The target is a TetR family transcriptional regulator from the Terrabacteria group: MTDSNTSRARPGLRERKKARTRATIQACAMRLFREQGYDATTIEQIIDAAEVSETTFFRYFPTKEDVVLHDDYDPMLIEAFQAQPPGMSPVSALRAAFAKVFEEMTAQQRAEQNDRIALSFAVPRLRAAMLDQISQAIRLLAGAMAERAGRRPDDFAVRTVAGAVVGAAMAVSAAVADDPDADLPALIDQAIAHLEPGLTL

The starting binder is a nanobody: EVQLVESGGGLVQPGGSLTLSCAASGSISSIPFMAWYRQAPGKKRELVAGIVRKGYTEYMDSVKGRFTISRDNAKNSVYLQMNSLRAEDTAVYYCAAETPHFSFHNEYWGQGTLVTVSS

Predicted starting complex, target first:
Amino acid sequence: MTDSNTSRARPGLRERKKARTRATIQACAMRLFREQGYDATTIEQIIDAAEVSETTFFRYFPTKEDVVLHDDYDPMLIEAFQAQPPGMSPVSALRAAFAKVFEEMTAQQRAEQNDRIALSFAVPRLRAAMLDQISQAIRLLAGAMAERAGRRPDDFAVRTVAGAVVGAAMAVSAAVADDPDADLPALIDQAIAHLEPGLTL
Amino acid sequence: EVQLVESGGGLVQPGGSLTLSCAASGSISSIPFMAWYRQAPGKKRELVAGIVRKGYTEYMDSVKGRFTISRDNAKNSVYLQMNSLRAEDTAVYYCAAETPHFSFHNEYWGQGTLVTVSS
């Protein structure tokens, strides 16, 4: 219980156990996907390999696509963004937040993320599911930016900036999908830096 | 966001039965996991029963065979049927929903309903 009692930035024991369970299921699933392909792998096979119940699996992953698309680092990014000094522009704060999240990832965690990105682009069903998430990602980021800036959640300028950022992230993801050795942290930093001076293109 | 309101708690004799209800403010059809938790005085809150959208259920060992969780998406409600109640079942019972929002795992909780099992 020491970690839950010593830091406000650290999740409690309950949340750490959930994250560990999600990570175990994802790791088992990605191994099976590599060995036999995405379409050929059933949820039952993943459940058996991860040694969890159907209830546990569907609690965390409502669909098979969610096993690939779920990214525990997205909540960390939003938290890091909100924690940036209040005087920073939204884009500058986001760039700093990305840097912080990637700094906390191990090399293995970064490689696992690249693998999930690559699979998401390789499989038509995953590409479709990823597209369904884009508008949700824009709304989430716009909400976080609006809150930080003291603006309305539906502010068009805020939504536009969030949309541009999500678009840049998709471009980075496409580059990662094309190159298994891509340096995701470097690419996302470059993409956000391109946006930071405004829309001078 | 979903609001959850529990009802059905009360005083019951050992061996008795009670049905708890949890009404949601909106559709629960897309909510992956609904659950009942309980917390006795001085104890940690513990998962009693959970049910996923597809209907699979999970129970703590001490309530298996006595408690049944169900969900009715048409009524936006979750139920806990509690049979063969024991003194150790005395607690405040909370309804909970776990919903993904993009990559987030949000939790929503009701205010709780007290169940007292005593002579």
């Amino acid at each position: 219980m020491t970690d839950s009692n010593t830091s406000r930035a650290r999740p409690g024991l309950r949340e750490r156990k959930k994250a560990r369970t999600r990570a175990t299921i994802q790791a088992c699933a990605m191994r099976l996907f590599r060995e036999q392909g995405y379409d050929a792998t059933t949820i039952e096979q993943i459940i058996d390999a991860a040694e969890v119940s159907e209830t546990t699996f569907f609690r965390y992953f409502p669909t098979k696509e969610d096993v690939v698309l779920h990214d525990d680092y997205d909540p960390m990014l939003i938290e890091a963004f909100q924690a940036q000094p209040p005087g920073m522009s939204p884009v500058s704060a986001l760039r700093a937040a990305f840097a912080k999240v990637f700094e906390e990832m191990t090399a293995q965690q970064r490689a696992e993320q690249n693998d999930r990105i690559a699979l998401s682009f390789a499989v038509p069903r995953l590409r479709a599911a990823m597209l369904d998430q884009i508008s949700q990602a824009i709304r989430l980021l716009a909400g976080a930016m609006a809150e930080r800036a003291g603006r309305r959640p539906d502010d068009f300028a805020v939504r536009t900036v969030a949309g541009a950022v999500v678009g840049a992230a998709m471009a980075v993801s496409a580059a990662v999908a094309d190159d298994p050795d891509a340096d995701l942290p470097a690419l996302i930093d470059q993409a956000i830096a391109h946006l930071e001076p405004g829309l001078t293109l | 966001e979903v609001q959850l309101v529990e009802s059905g708690g009360g005083l019951v004799q050992p061996g008795g039965s009670l049905t708890l209800s949890c009404a949601a403010s909106g559709s629960i059809s897309s909510i992956p996991f609904m659950a009942w938790y309980r917390q006795a005085p001085g104890k940690k809150r513990e998962l009693v029963a959970g049910i996923v959208r597809k209907g699979y259920t999970e129970y703590m060992d001490s309530v298996k065979g006595r408690f049944t969780i169900s969900r009715d998406n048409a009524k936006n409600s979750v139920y806990l049927q509690m049979n063969s109640l024991r003194a150790e079942d005395t607690a405040v019972y909370y309804c909970a929903a776990e919903t993904p929002h993009f990559s987030f795992h949000n939790e929503y909780w009701g205010q709780g309903t007290l169940v007292t099992v005593s002579s």

The site is mostly helical. On its basic side, target R14 and K18 form salt bridges with binder E98 and E107, and target R59 pairs with binder E98. The nanobody's CDR1 and CDR2 loops cover target E54, T55, F58, R59 and P62. In CDR3, S103 hydrogen-bonds to target D71 and D74, while F102 and F104 lie across a largely nonpolar patch that includes target P75, I78, A137 and L140. All structures and outcomes here are computed predictions, not laboratory measurements.

The first candidate changes the binder's V to M at position 52 and H to L at position 101, and is predicted to impair binding severely. V52 sits against target T55, F58 and R59, whereas H101 only grazes target L140. A longer methionine may crowd the former spot, but the variant has no reliable pose to check this against.

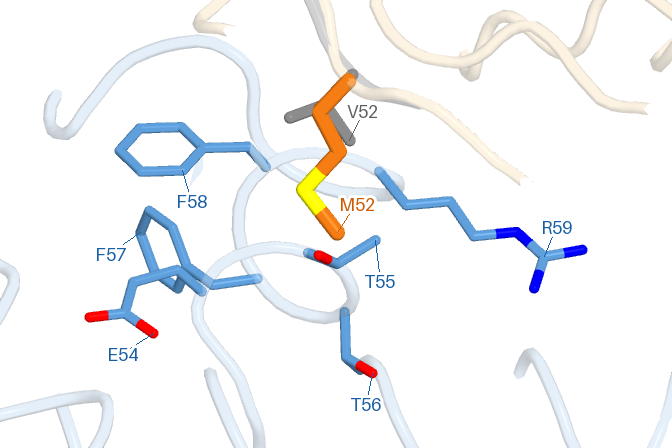
V to M at position 52, overlaid on the earlier pose, with the old side chain gray, the new one orange and target residues including T55, F58 and R59 blue. In every panel, a dashed line is a polar contact in that particular model; the discussion ignores those that don't recur across predictions.

Combining F to D at position 33, Y to G at position 56 and S to L at position 103 has a strongly negative predicted effect. The mutations remove rings that rest on target R59 and on target E54, T55 and F58, along with a hydroxyl beside target D71 and D74. Any of these losses could explain why the binder is no longer placed with confidence.

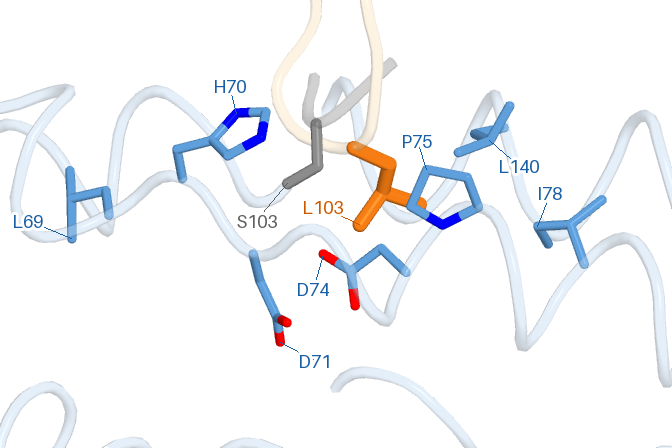
S to L at position 103, overlaid near target D71, D74 and P75.

The pairing of K to F at position 54 and F to T at position 102 is predicted to be very harmful. Binder K54 touches target F58, and F102 spans target D74, Q133, A137 and L140. Threonine probably covers less of that surface, though the new contacts are uncertain.

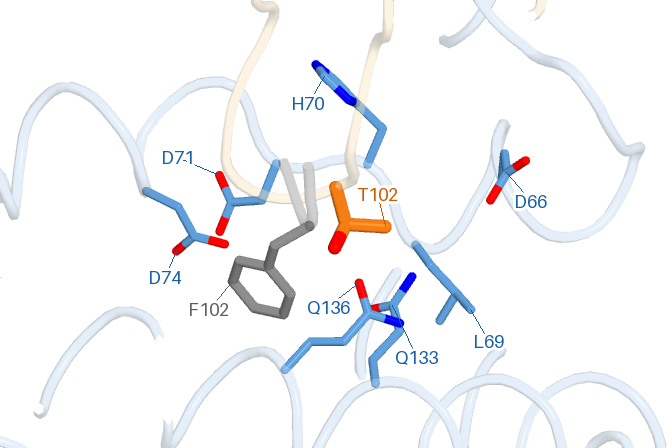
F to T at position 102, overlaid near target D74, Q133 and Q136.

Changing F to W at position 102 and F to M at position 104 is predicted to be harmless but no help, so the starting design stays. Tryptophan keeps target D74, A137 and L140 and trades Q133 for Q136. Methionine keeps target L140 but loses P75 and I78. The pose shifts, and binder S103 loses its hydrogen bonds, which suggests that they are dispensable in this arrangement.

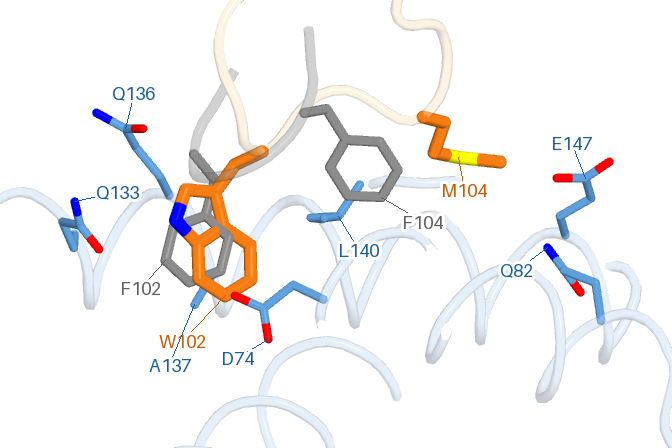
F to W at position 102 and F to M at position 104, with target D74, Q136, A137 and L140.

With F to D at position 33 and Y to R at position 56, predicted binding falls sharply and no dependable pose emerges. Aspartate might seem a match for target R59, and arginine for target E54, but the added charges apparently fail to replace the aromatic packing.

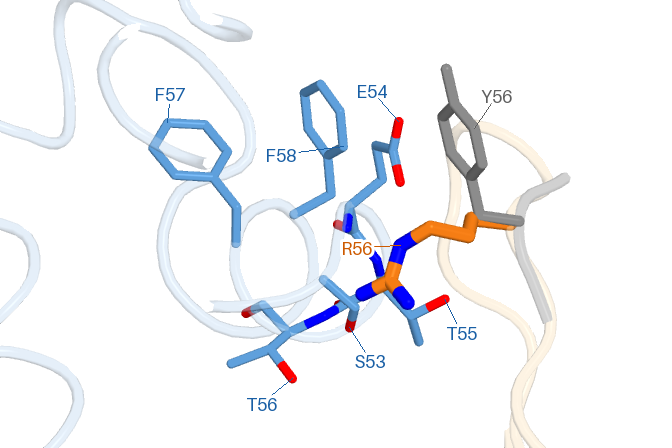
Y to R at position 56, overlaid near target E54, T55 and F58.

A candidate carrying F to K at position 33 and S to D at position 103 is predicted to impair binding greatly. Its placement is uncertain, but the earlier pose suggests repulsion: lysine would face target R59, and aspartate would face target D71 and D74.

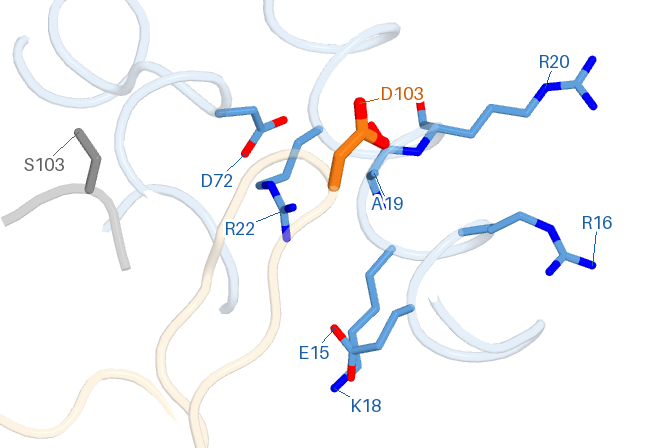
S to D at position 103, overlaid with target K18, R22 and D72.

For K to F at position 54, E to Q at position 98 and E to K at position 107, the predicted effect is strongly negative. The two glutamates supply the salt bridges to target R14, K18 and R59. Neutralizing one and reversing the other plausibly undoes this attraction, although the pose is unresolved and position 54 may contribute.

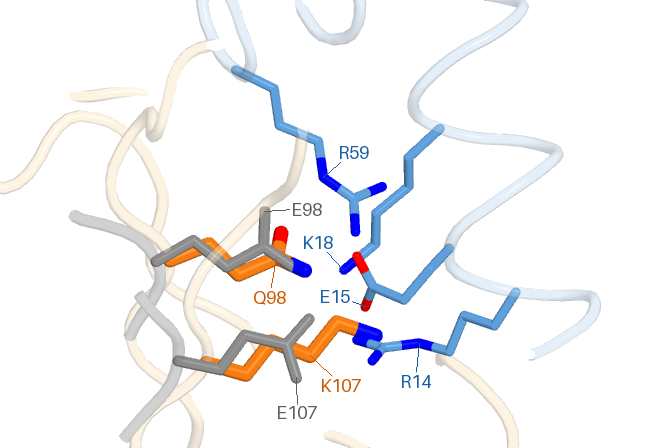
E to K at position 107 and E to Q at position 98, overlaid near target R14, K18 and R59.

Mutating F to Y at position 33 and H to Y at position 101 is predicted to improve binding. Y33 preserves the ring contact with target R59. Where histidine only brushes target L140, Y101 packs against Q136 and L140 and hydrogen-bonds to target R139. The backbone of binder F102 also gains a hydrogen bond to target Q136. The new contacts cluster around position 101, but neither mutation is tested alone. Both carry forward in the best design so far.

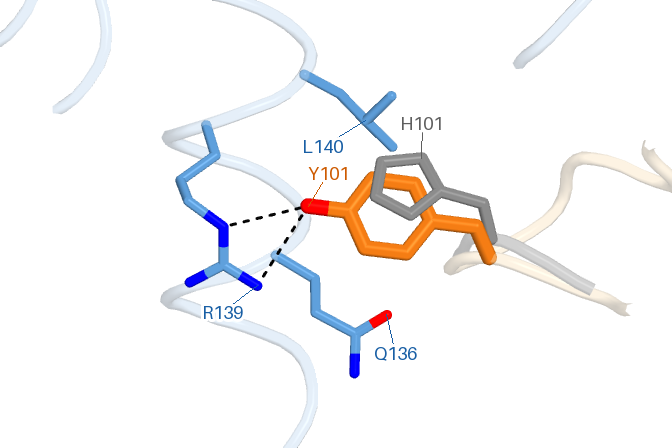
H to Y at position 101, with target Q136, R139 and L140.

On that background, V to Y at position 52 with K to R at position 54 is predicted to be very harmful. Both original residues lie against target F58, and both replacements are larger. Crowding is a possible cause, with no trustworthy pose to confirm it.

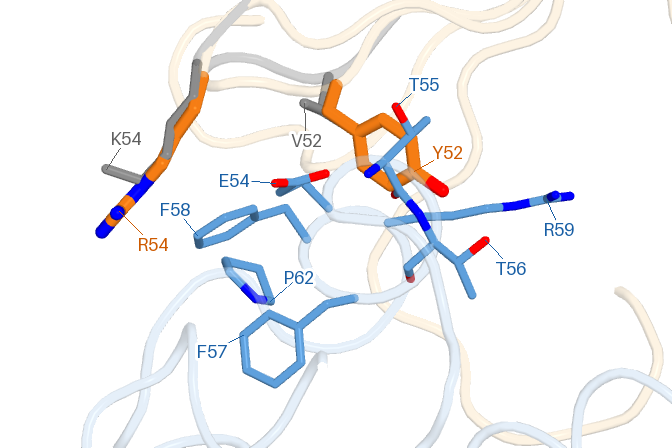
V to Y at position 52 and K to R at position 54, overlaid near target T55, F58 and R59.

Changing Y to L at position 33 and S to G at position 103 is predicted to weaken binding greatly, and leaves the pose undetermined. Leucine lacks a flat face to offer target R59, while glycine removes the hydroxyl near target D71 and D74 and may loosen CDR3.

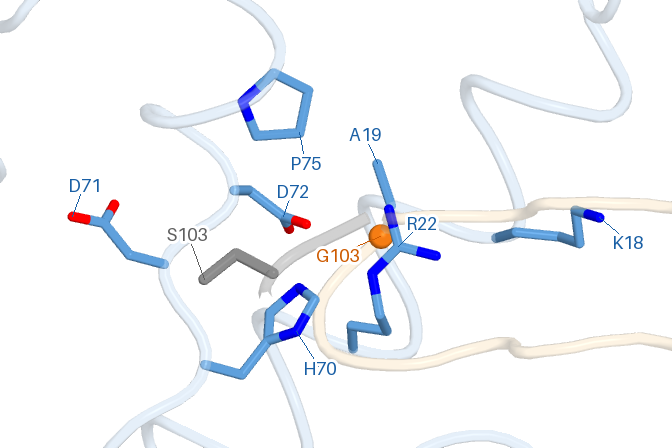
S to G at position 103, overlaid near target H70, D71 and P75.

The combination of P to S at position 32 and Y to R at position 56 has a large negative predicted effect. S32 exchanges packing on target P62 for a hydrogen bond to the backbone of target R59. R56 forms a salt bridge with target E54 but gives up tyrosine's contacts with T55 and F58. The new polar bonds seem not to repay the lost packing.

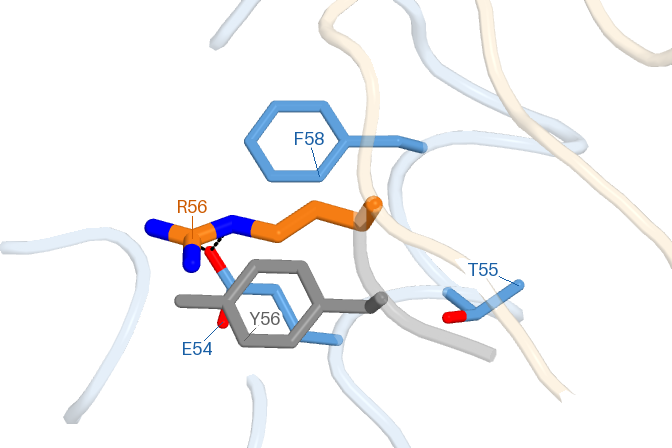
Y to R at position 56, with target E54, T55 and F58.

Together, Y to S at position 33, Y to S at position 56 and F to G at position 102 are predicted to impair binding severely. They strip away the rings covering target R59, F58 and L140, which probably leaves too little buried surface to define a pose.

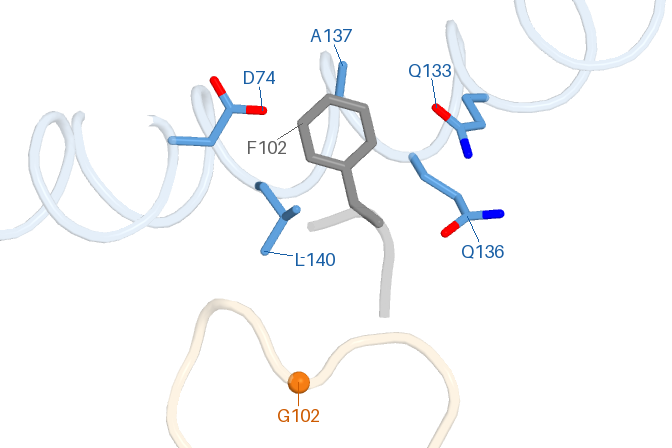
F to G at position 102, overlaid near target Q133, A137 and L140.

The next candidate, V to I at position 52 with Y to F at position 56, is predicted to be very harmful. It adds just a methylene group and removes a hydroxyl near target E54, T55 and F58, yet cannot be reliably placed. The earlier contacts do not explain so large an effect.

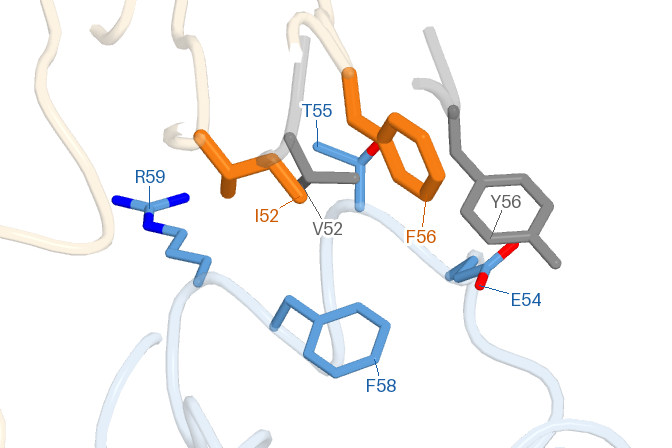
Y to F at position 56 and V to I at position 52, with target E54, T55, F58 and R59.

For Y to K at position 33 with E to L at position 58, the predicted effect is strongly negative. Lysine would put a positive charge beside target R59, and leucine would replace a polar neighbor of target T55. Without a credible pose, both explanations remain tentative.

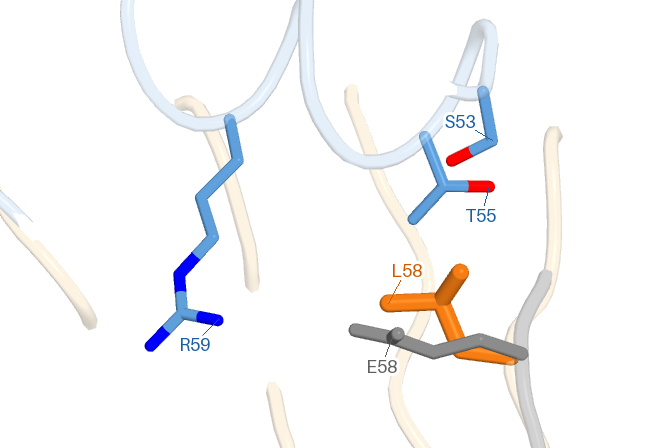
E to L at position 58, overlaid near target S53, T55 and R59.

Changing P to N at position 32 and F to L at position 102 is predicted to be helpful. Proline rests on target P62 but cannot donate a hydrogen bond, whereas N32 bonds to the backbone of target F58 and R59. L102 fits against target Q133, Q136, A137 and L140, losing the contact with D74 and the backbone bond to Q136. A ring thus appears unnecessary here. Both mutations join the best design so far.

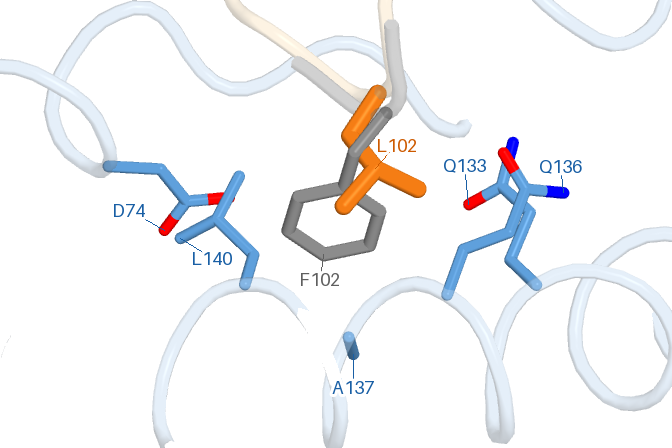
F to L at position 102, with target D74, Q133, Q136, A137 and L140.

A candidate with V to T at position 52, P to K at position 100 and Y to F at position 101 is predicted to improve binding. Valine at this stage touches target F58 and R59, and the similarly sized threonine also reaches T55. K100 retains proline's contact with target P62 and adds a salt bridge to target D66. F101 covers target Q136 and L140 just as tyrosine does. Elsewhere, binder K54 gains a hydrogen bond to the backbone of target P62, while binder H105 leaves target Y60. The gain cannot be assigned to one mutation, and all three are kept.

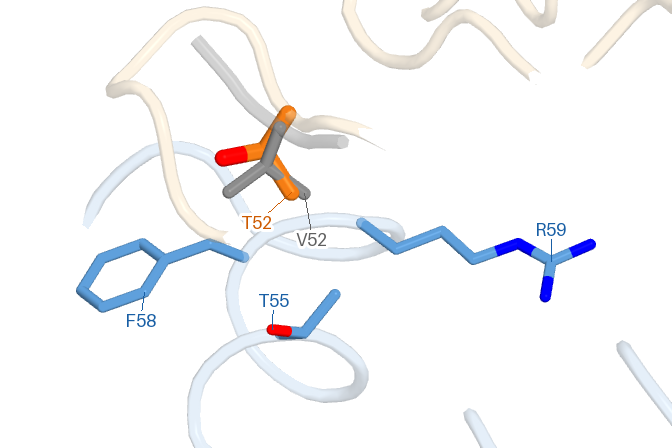
V to T at position 52, with target T55, F58 and R59.

The best design overall carries N32, Y33, T52, K100, F101 and L102, has a confidently modelled interface and is predicted to bind far better than the start: EVQLVESGGGLVQPGGSLTLSCAASGSISSINYMAWYRQAPGKKRELVAGITRKGYTEYMDSVKGRFTISRDNAKNSVYLQMNSLRAEDTAVYYCAAETKFLSFHNEYWGQGTLVTVSS

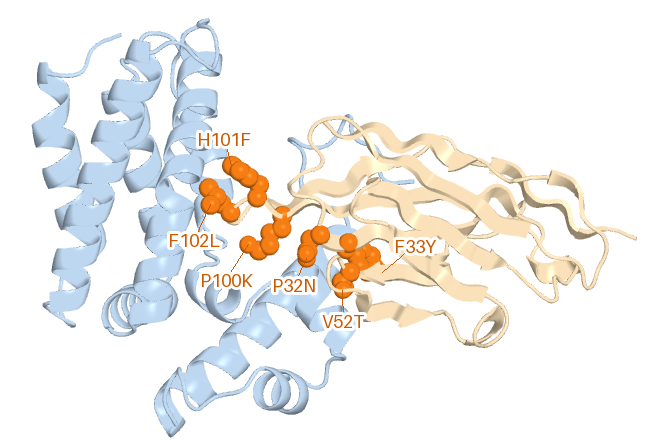
The final complex, with the target pale blue, the binder pale orange and side chains that differ from the start as orange spheres.

Against this target, the predictions favor complementary charges: binder glutamates at 98 and 107 facing the basic patch of target R14, K18 and R59, and lysine at 100 facing target D66. Around target T55, F58 and R59, they favor a hydrogen-bonding asparagine at binder position 32, an aromatic ring at 33, a compact valine or threonine at 52 and tyrosine at 56. Around target L140, they favor a ring at binder position 101 and sizeable hydrophobic residues at 102 and 104, with serine at 103 beside target D71.

The predictions disfavor candidates that lose the ring at 33, enlarge 52, replace K54, Y56 or S103, shrink 102 to threonine or glycine, or remove the acidic pair at 98 and 107. Because every candidate combines mutations, these preferences are inferred from groups of changes.